The nanobody covers a patch of helices and loops, with a short piece of strand, on a bacterial ankyrin repeat domain-containing protein. This surface mixes exposed hydrophobic side chains with histidines and several charged residues.

Target sequence: MQNRELPPPIDPAVVREYVLNAHGDLARVEQLIAQEPRLVNAVWDWGGGDWESGLGAAAHTGRKEIARFLLAHGARIDLFAAAMLDQLEIVRATLEAFPSALHVPGPHGIPLLAHAKIGGADSVVAHLEALLSREEQ

Starting nanobody: QVQLVESGGGLVQAGGSLRLSCAASGSLFGLYNAGWYRQAPGKQRELVAAIGPNLDTKYADSVKGRFTISRDNAKNTVYLQMNSLKPGDTAVYYCNLKGFIYFPLDDYWGQGTQVTVSS

Folding the sequences together gives this model.
């Protein structure tokens, strides 16, 4: 009989600490990931459905070194991190396939354009501003 | 515990410019609403400008078009560019961090920096 034993869930306090520190503390994030590599895609609910991954935290704060570290350790890229990192091809393709994503906010209600701006992502900012201007017309 | 250090105040002639800086300790700066308040002698402290994690800004009517708030999360710093200064802008300017609405973080205040605008 093949029986696959699953480890217990990661302590929620550790998940919260990881996501919190992904907003700005690369050294602590590195330490936590080294101790528990499975944190890399962990997501925390701040309440009211405000779910945030470590990559999401790095994205809206513009922490490129944290975002790249997490991606190198298996974080799943998303639209908001792609926008912050100026990944225009990802952003364009996503919005072509799913145009309503232009208006779906990221963690804490932070809009897609704000992610691009905080990252200095000039290509994505220009693209998003063009799309938003067409909707105003 | 977050510590806030303001700089950039001083004496300036009317029509001049100053740039205030506020450096925050700690790694969570990007989560705060950051702002500048001012207090002239005998007056209550009043909001001058604020900027959120989402980069939305808010300004007092008396400074709109003359002052610009900005932030640099990589440097844990908020700035207030003050142009076309008037004697009525004379006050102690305080840096402030307030928790964003989804994070019950403590509020923090700097010790203040004096801005004096001579006529």
């Amino acid at each position: 009989m093949q029986n696959r034993e699953l480890p217990p869930p990661i302590d929620p306090a550790v998940v919260r600490e990881y996501v919190l520190n992904a907003h700005g503390d690369l050294a602590r994030v590195e330490q936590l990931i080294a101790q528990e590599p499975r944190l890399v895609n962990a997501v925390w609910d701040w309440g009211g459905g405000d779910w945030e991954s470590g990559l999401g935290a790095a994205a809206h704060t513009g922490r490129k070194e944290i975002a790249r570290f997490l991606l190198a350790h298996g974080a799943r890229i998303d639209l908001f991190a792609a926008a912050m990192l100026d990944q225009l091809e990802i952003v364009r393709a996503t919005l072509e396939a799913f145009p309503s994503a232009l208006h779906v906010p990221g963690p804490h209600g932070i809009p897609l354009l704000a992610h691009a701006k905080i990252g200095g992502a000039d290509s994505v900012v220009a693209h998003l501003e063009a799309l938003l201007s067409r909707e105003e017309q | 515990q977050v510590q806030l250090v303001e700089s950039g105040g001083g004496l300036v002639q009317a029509g001049g410019s100053l740039r205030l800086s506020c450096a925050a300790s700690g790694s969570l700066f990007g989560l705060y609403n950051a702002g500048w308040y001012r207090q002239a002698p005998g007056k209550q402290r009043e909001l001058v400008a604020a900027i959120g994690p989402n980069l939305d800004t808010k300004y007092a009517d008396s400074v709109k078009g003359r002052f610009t708030i900005s932030r640099d999360n990589a440097k844990n710093t908020v700035y207030l560019q003050m142009n076309s200064l008037k004697p009525g802008d004379t006050a102690v300017y305080y840096c402030n961090l307030k928790g964003f609405i989804y994070f019950p973080l403590d509020d923090y205040w700097g010790q203040g920096t004096q801005v004096t605008v001579s006529s």

All structures and outcomes here come from computation, and no affinity has been measured. Residues are numbered sequentially along each chain, without an antibody numbering scheme.

The starting design is the first running best. Its CDR1 lies against the target's Leu20 and His23 to Asp25, CDR2 against Ile110 and Ile118, and CDR3 against Trp46 and His108. In the framework, Asn73 hydrogen-bonds to target Thr61 and Arg63, and Asn76 to Arg63.

## Trial 1: Ser27, Gly30 and Phe100

With aspartate in place of Ser27, leucine in place of Gly30 and tryptophan in place of Phe100, predicted affinity is lower. Ser27 rests on target Gly24 and Asp25, Gly30 grazes target Thr61, and Phe100 packs against target His108. The variant has no reliable pose, so its contacts cannot be read. A carboxylate beside the target's Asp25 may be repelled, although either of the other enlargements could also be responsible.

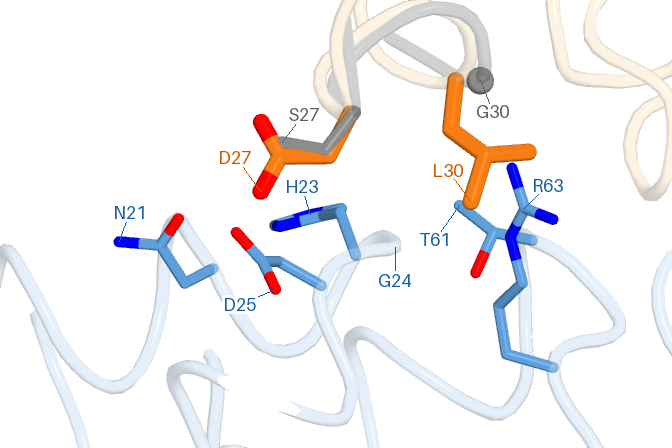
Aspartate 27 and leucine 30, laid onto the earlier pose near target Gly24, Asp25 and Thr61, with old side chains gray, new ones orange and target residues blue. These views use one predicted model apiece and draw its polar contacts as dashes; the discussion ignores those that don't recur across predictions.

## Trial 2: Leu31 and Pro53

Tyrosine in place of Leu31 and tryptophan in place of Pro53 are predicted to impair binding. In the running best, CDR1's Leu31 meets target His23, while CDR2's Pro53 only brushes target His60 and Ile110. No dependable arrangement emerges for the variant, perhaps because one or both aromatic rings need more room than these sites offer.

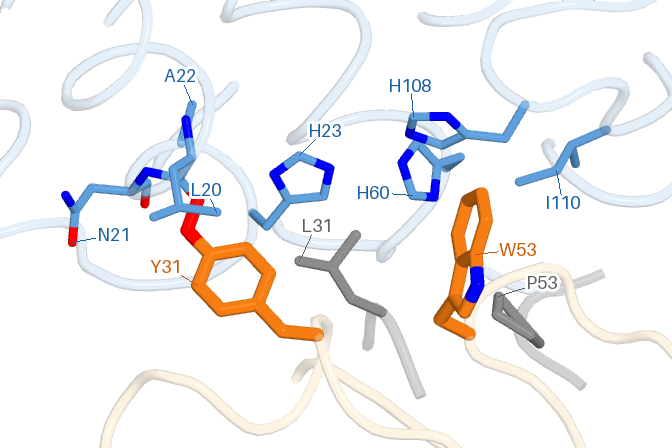
Tyrosine 31 and tryptophan 53 with target His23, His60, His108 and Ile110.

## Trial 3: Leu55, Phe100 and Tyr102

Combining phenylalanine in place of Leu55, leucine in place of Phe100 and arginine in place of Tyr102 gives lower predicted affinity. Leu55 in CDR2 packs against target Ile118. In CDR3, Phe100 leans on target His108, and Tyr102 lies at the edge of target Asp50 and His108. Arginine could in principle pair with that aspartate, but the variant's placement is too uncertain to show this or to single out a cause.

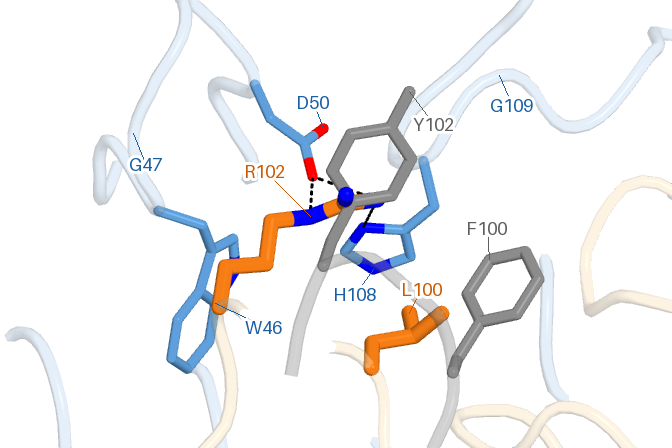
Arginine 102 and leucine 100 with target Trp46, Asp50 and His108.

## Trial 4: Ser27 and Gly30

Predicted affinity is lower with isoleucine in place of Ser27 and asparagine in place of Gly30. These CDR1 positions face the target's Gly24, Asp25 and Thr61, and the model cannot place the variant confidently. Both edits add bulk, and losing glycine also restricts the backbone, so crowding or a change in loop shape is plausible.

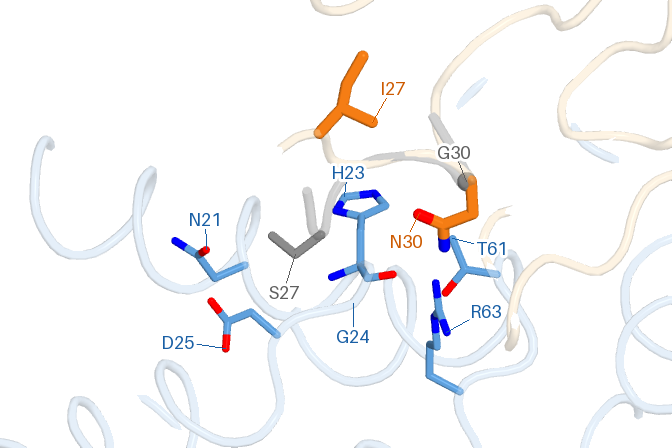
Isoleucine 27 and asparagine 30, laid onto the earlier pose near target Gly24, Asp25 and Thr61.

## Trial 5: Ser27 and Gly30 again

Glycine in place of Ser27, together with glutamate in place of Gly30, is predicted to impair binding. The edits remove the side chain that meets target Gly24 and Asp25 and add a charge near target Thr61, and the pose becomes uncertain. Gly30 may matter for loop shape, but every replacement of it so far comes with an edit to Ser27, so their effects cannot be separated.

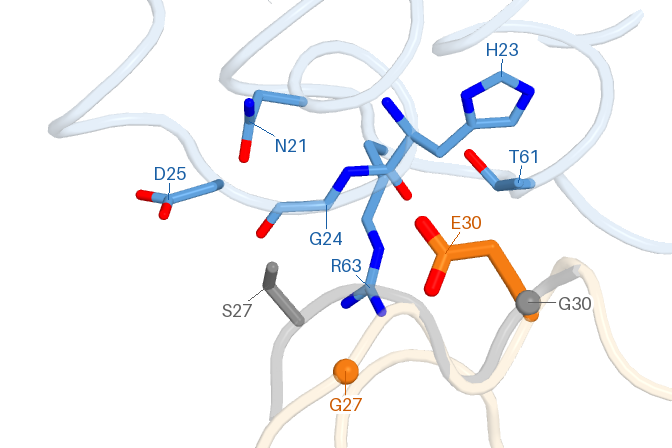
Glycine 27 and glutamate 30, laid onto the earlier pose near target Gly24, Asp25 and Thr61.

## Trial 6: Leu55 and Phe103

A variant with phenylalanine in place of Leu55 and tyrosine in place of Phe103 has lower predicted affinity. Leu55 originally sits on target Ile118, and CDR3's Phe103 on target Trp46 and His108. Without a trustworthy new pose, both the larger ring in CDR2 and the added hydroxyl in CDR3 remain possible causes.

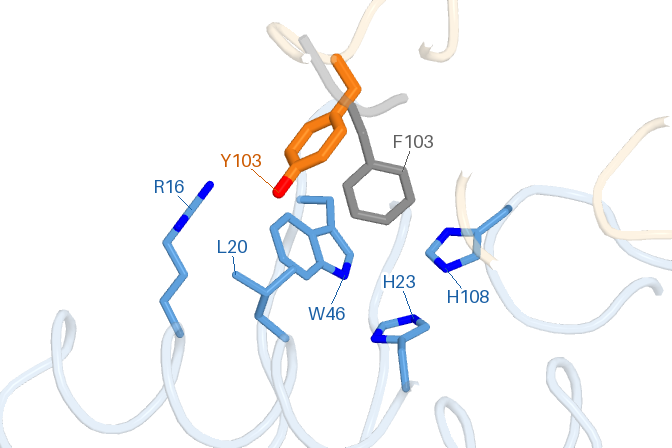
Tyrosine 103, laid onto the earlier pose near target Leu20, Trp46 and His108.

## Trial 7: Leu31 and Ile101

With isoleucine in place of Leu31 and leucine in place of Ile101, predicted affinity is much higher. Ile31 keeps the contact with target His23. In CDR3, Leu101 packs against target His108, whereas Ile101 has no consistent partner. The edits move a side-chain branch without changing size, which suggests that shape matters here, though neither is tested alone. Both carry forward into the new running best.

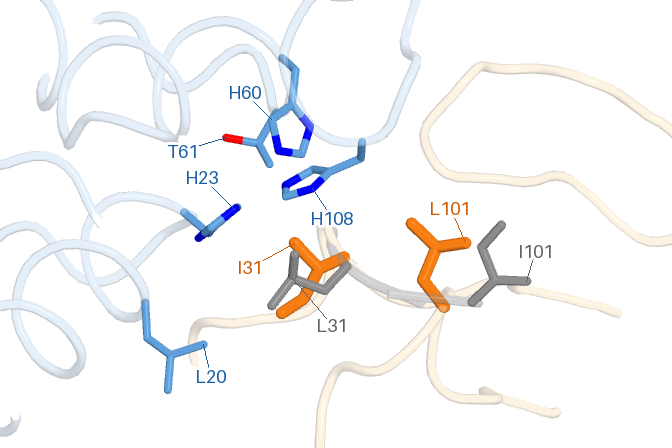
Isoleucine 31 and leucine 101 with target His23 and His108.

## Trial 8: Ile31 and Leu55

Leucine in place of Ile31 and phenylalanine in place of Leu55 are predicted to impair binding severely. Contacts of Ile31 with target His23, and of Leu55 with target Lys117 and Ile118, give way to an unresolved pose. Phe55 has now appeared repeatedly in poorly placed variants and may fit that target helix badly, but undoing the edit at position 31 could also contribute.

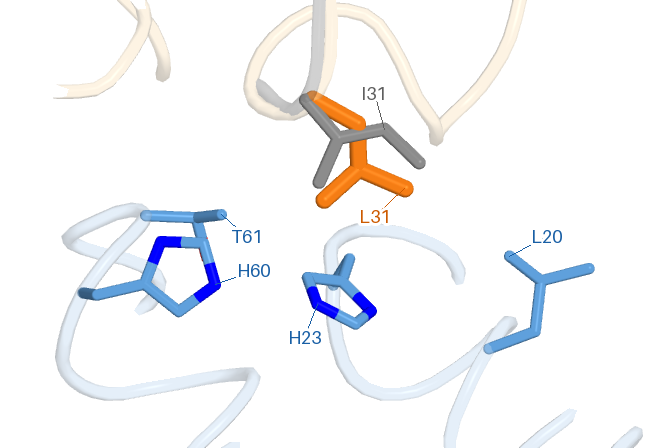
Leucine 31, laid onto the earlier pose near target Leu20 and His23.

## Trial 9: Pro53

Isoleucine in place of Pro53 is predicted to improve binding. Proline only skims target His60 and Ile110, while isoleucine packs against the target loop at His108 and Ile110. Its branched hydrocarbon probably fills space that proline leaves open, without the bulk of the tryptophan tried earlier. Although Leu101 loses its contact with target His108, this single edit makes the new running best.

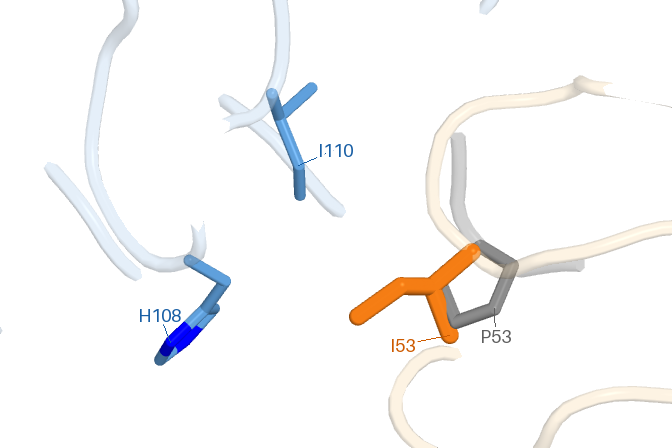
Isoleucine 53 with target His108 and Ile110.

## Trial 10: Leu28 and Tyr102

Threonine in place of Leu28 and histidine in place of Tyr102 lower the predicted affinity. In CDR1, Leu28 spans target Leu20 and His23, but the shorter threonine reaches only Leu20. Tyr102 packs against target Trp46 and Asp50, which histidine merely grazes. Either loss of packing could explain the result.

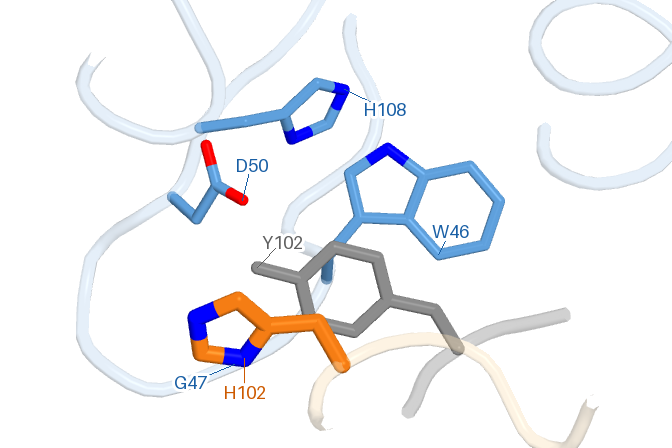
Histidine 102 with target Trp46, Gly47 and Asp50.

## Trial 11: Tyr102

Proline in place of Tyr102 leaves predicted affinity essentially unchanged. Proline keeps the contact with target Trp46 but gives up target Asp50, and Phe100 comes away from target His108. A large aromatic side chain therefore seems unnecessary at position 102. The running best retains tyrosine.

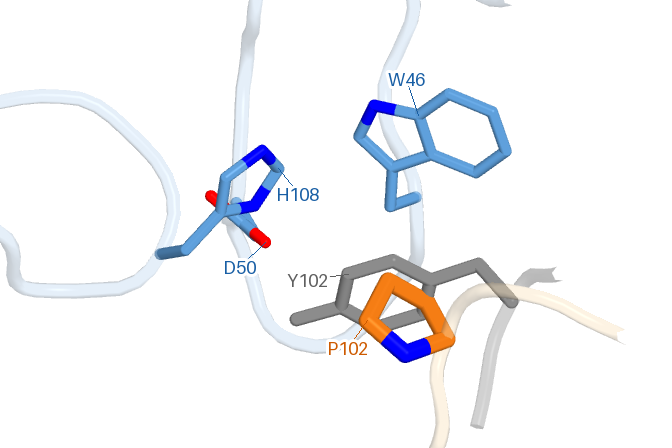
Proline 102 with target Trp46, Asp50 and His108.

## Trial 12: Ser27 and Leu28

Predicted affinity is far lower with isoleucine in place of Ser27 and tyrosine in place of Leu28. Serine lies against target Asp25, and leucine against target Leu20 and His23. The variant has no convincing pose, possibly because this stretch of CDR1 sits too close to the target to accept larger side chains.

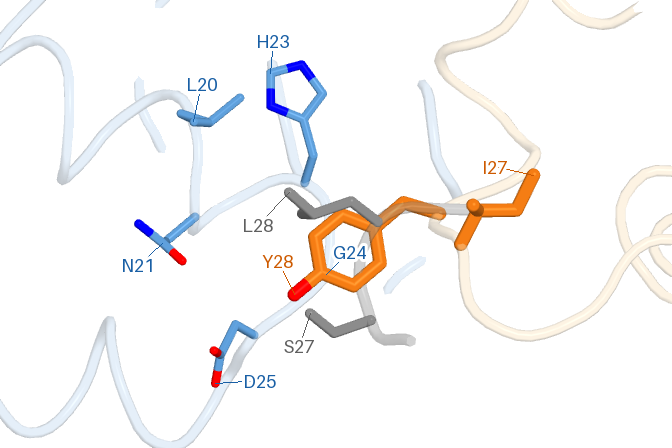
Tyrosine 28 and isoleucine 27 with target Leu20, His23 and Asp25.

## Trial 13: Leu55, Phe100 and Phe103

Together, valine in place of Leu55, tyrosine in place of Phe100 and leucine in place of Phe103 are predicted to impair binding. Val55 preserves the contacts with target Ala114, Lys117 and Ile118, and Tyr100 still meets target His108. Leu103 only brushes target Arg16 and Leu20, where phenylalanine covers Leu20, His23 and Trp46. Elsewhere, the binder's Ile53 leaves target His108 and its Arg71 gains target Ile118. With so many shifts, no single loss accounts for the decline.

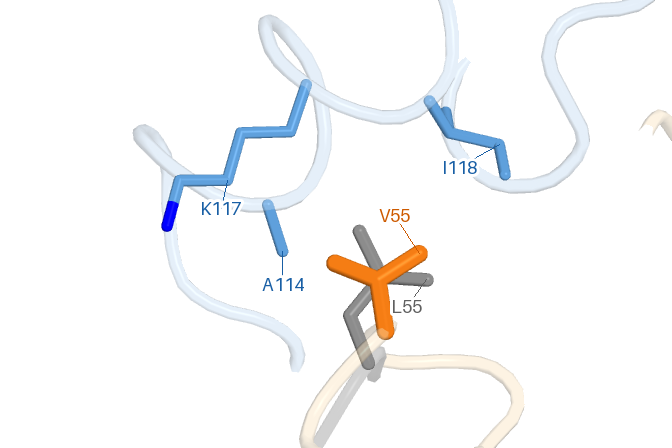
Valine 55 with target Ala114, Lys117 and Ile118.

## Trial 14: Phe100 and Tyr102

With threonine in place of Phe100 and proline in place of Tyr102, predicted affinity is higher. Thr100 has no stable target contact, and Ile53 loses target His108, but Pro102 now packs against both target Trp46 and His108. Since proline alone is neutral, the comparison points to threonine, at least alongside proline. Removing the phenyl ring may let CDR3 settle differently. Both edits enter the running best.

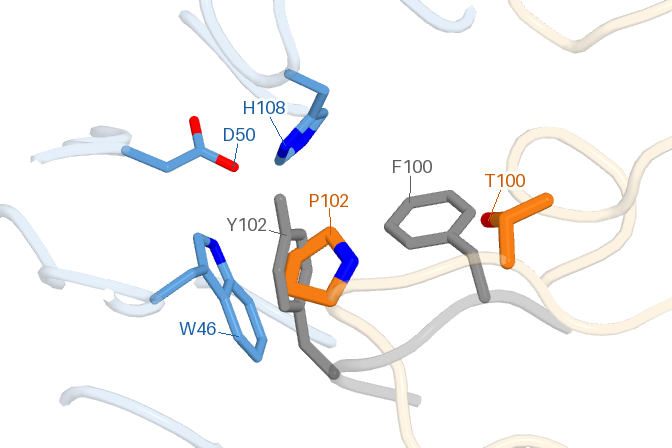
Proline 102 and threonine 100 with target Trp46, Asp50 and His108.

## Trial 15: Phe29, Phe103 and Pro104

Valine in place of Phe29, glycine in place of Phe103 and valine in place of Pro104 are predicted to improve binding. Val29 in CDR1 loses a marginal contact with target Arg63. Gly103 gives up packing against target Leu20, His23, Trp46 and His108 and only grazes Arg16. Val104 lightly touches target Leu20 as well as the Arg16 that proline brushes.

The wider interface rearranges. The binder's Ser27 gains a backbone hydrogen bond to target Arg63, Leu28 reaches target Gly24, and Ile53 returns to target His108. Asn73 and Asn76 lose their bonds to target Arg63, and Asn73 leaves target Ile118. The edited residues' own contacts do not explain the gain, which may come from a reseating of the loops. All three edits carry forward.

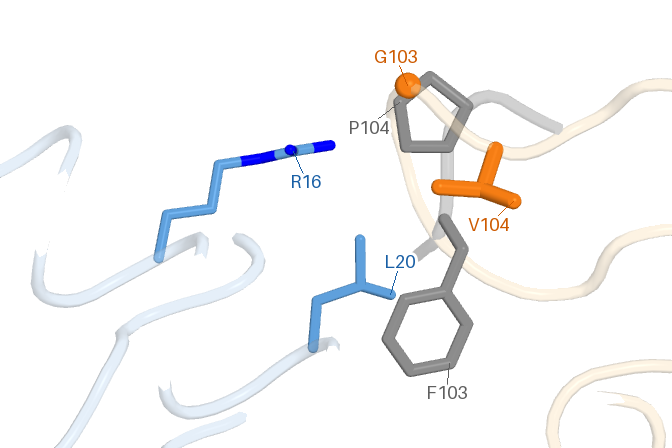
Glycine 103 and valine 104 near target Arg16 and Leu20, with the old binder laid onto the new pose.

## Trial 16: Leu28, Ile31 and Leu55

Serine in place of Leu28, aspartate in place of Ile31 and tyrosine in place of Leu55 give much lower predicted affinity. Leu28 and Ile31 cover the target around Leu20, His23 and Gly24, while Leu55 rests on target Lys117 and Ile118. The variant cannot be positioned reliably. Making the CDR1 contacts polar probably sacrifices hydrophobic packing, and another ring at position 55 may add to the problem.

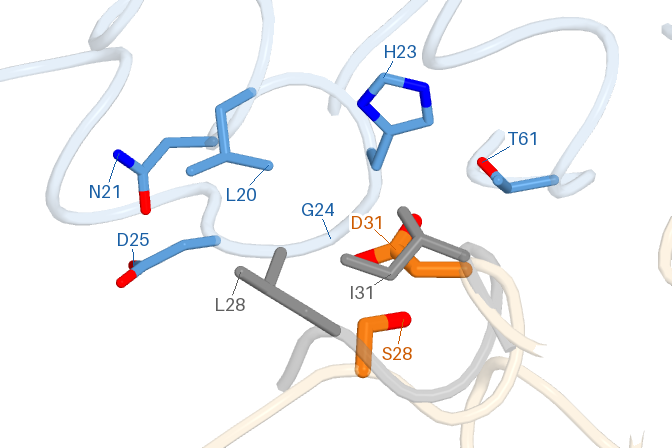
Serine 28 and aspartate 31, laid onto the earlier pose near target Leu20, His23 and Gly24.

## The resulting design

The overall best is the design from trial 15, with a confidently modelled interface and much higher predicted affinity than the start.

Final nanobody: QVQLVESGGGLVQAGGSLRLSCAASGSLVGIYNAGWYRQAPGKQRELVAAIGINLDTKYADSVKGRFTISRDNAKNTVYLQMNSLKPGDTAVYYCNLKGTLPGVLDDYWGQGTQVTVSS

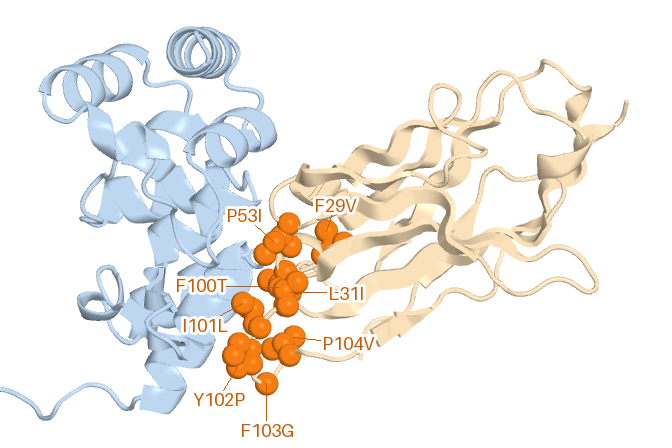
The whole final complex, with the target pale blue, the binder pale orange and side chains that differ from the start as orange spheres.

## What this target wants

The predictions favor medium-sized aliphatic side chains at the main contacts. In CDR1, Leu28 covers target Leu20, His23 and Gly24, and Ile31 also meets His23. In CDR2, Ile53 packs against target His108 and Ile110, Asn54 against Ile110, and Leu55 against Lys117 and Ile118. In CDR3, Leu101 meets target Trp46 and His108, while Pro102 lies on Trp46 and hydrogen-bonds to target Arg16 through its backbone.

Small polar residues complete the interface. Ser27 sits beside target Asp25 and forms a backbone hydrogen bond to target Arg63, and framework Asn73 bonds to the backbone of target Thr61. The favored design also has small residues at positions 100 and 103, although the phenylalanines they replace made more direct contact.

The predictions argue against aromatic rings at binder positions 28, 31, 53 and 55, polar replacements for Leu28 or Ile31, and changes to Ser27 and Gly30. These cautions come from combined edits, so they apply less certainly to any one substitution.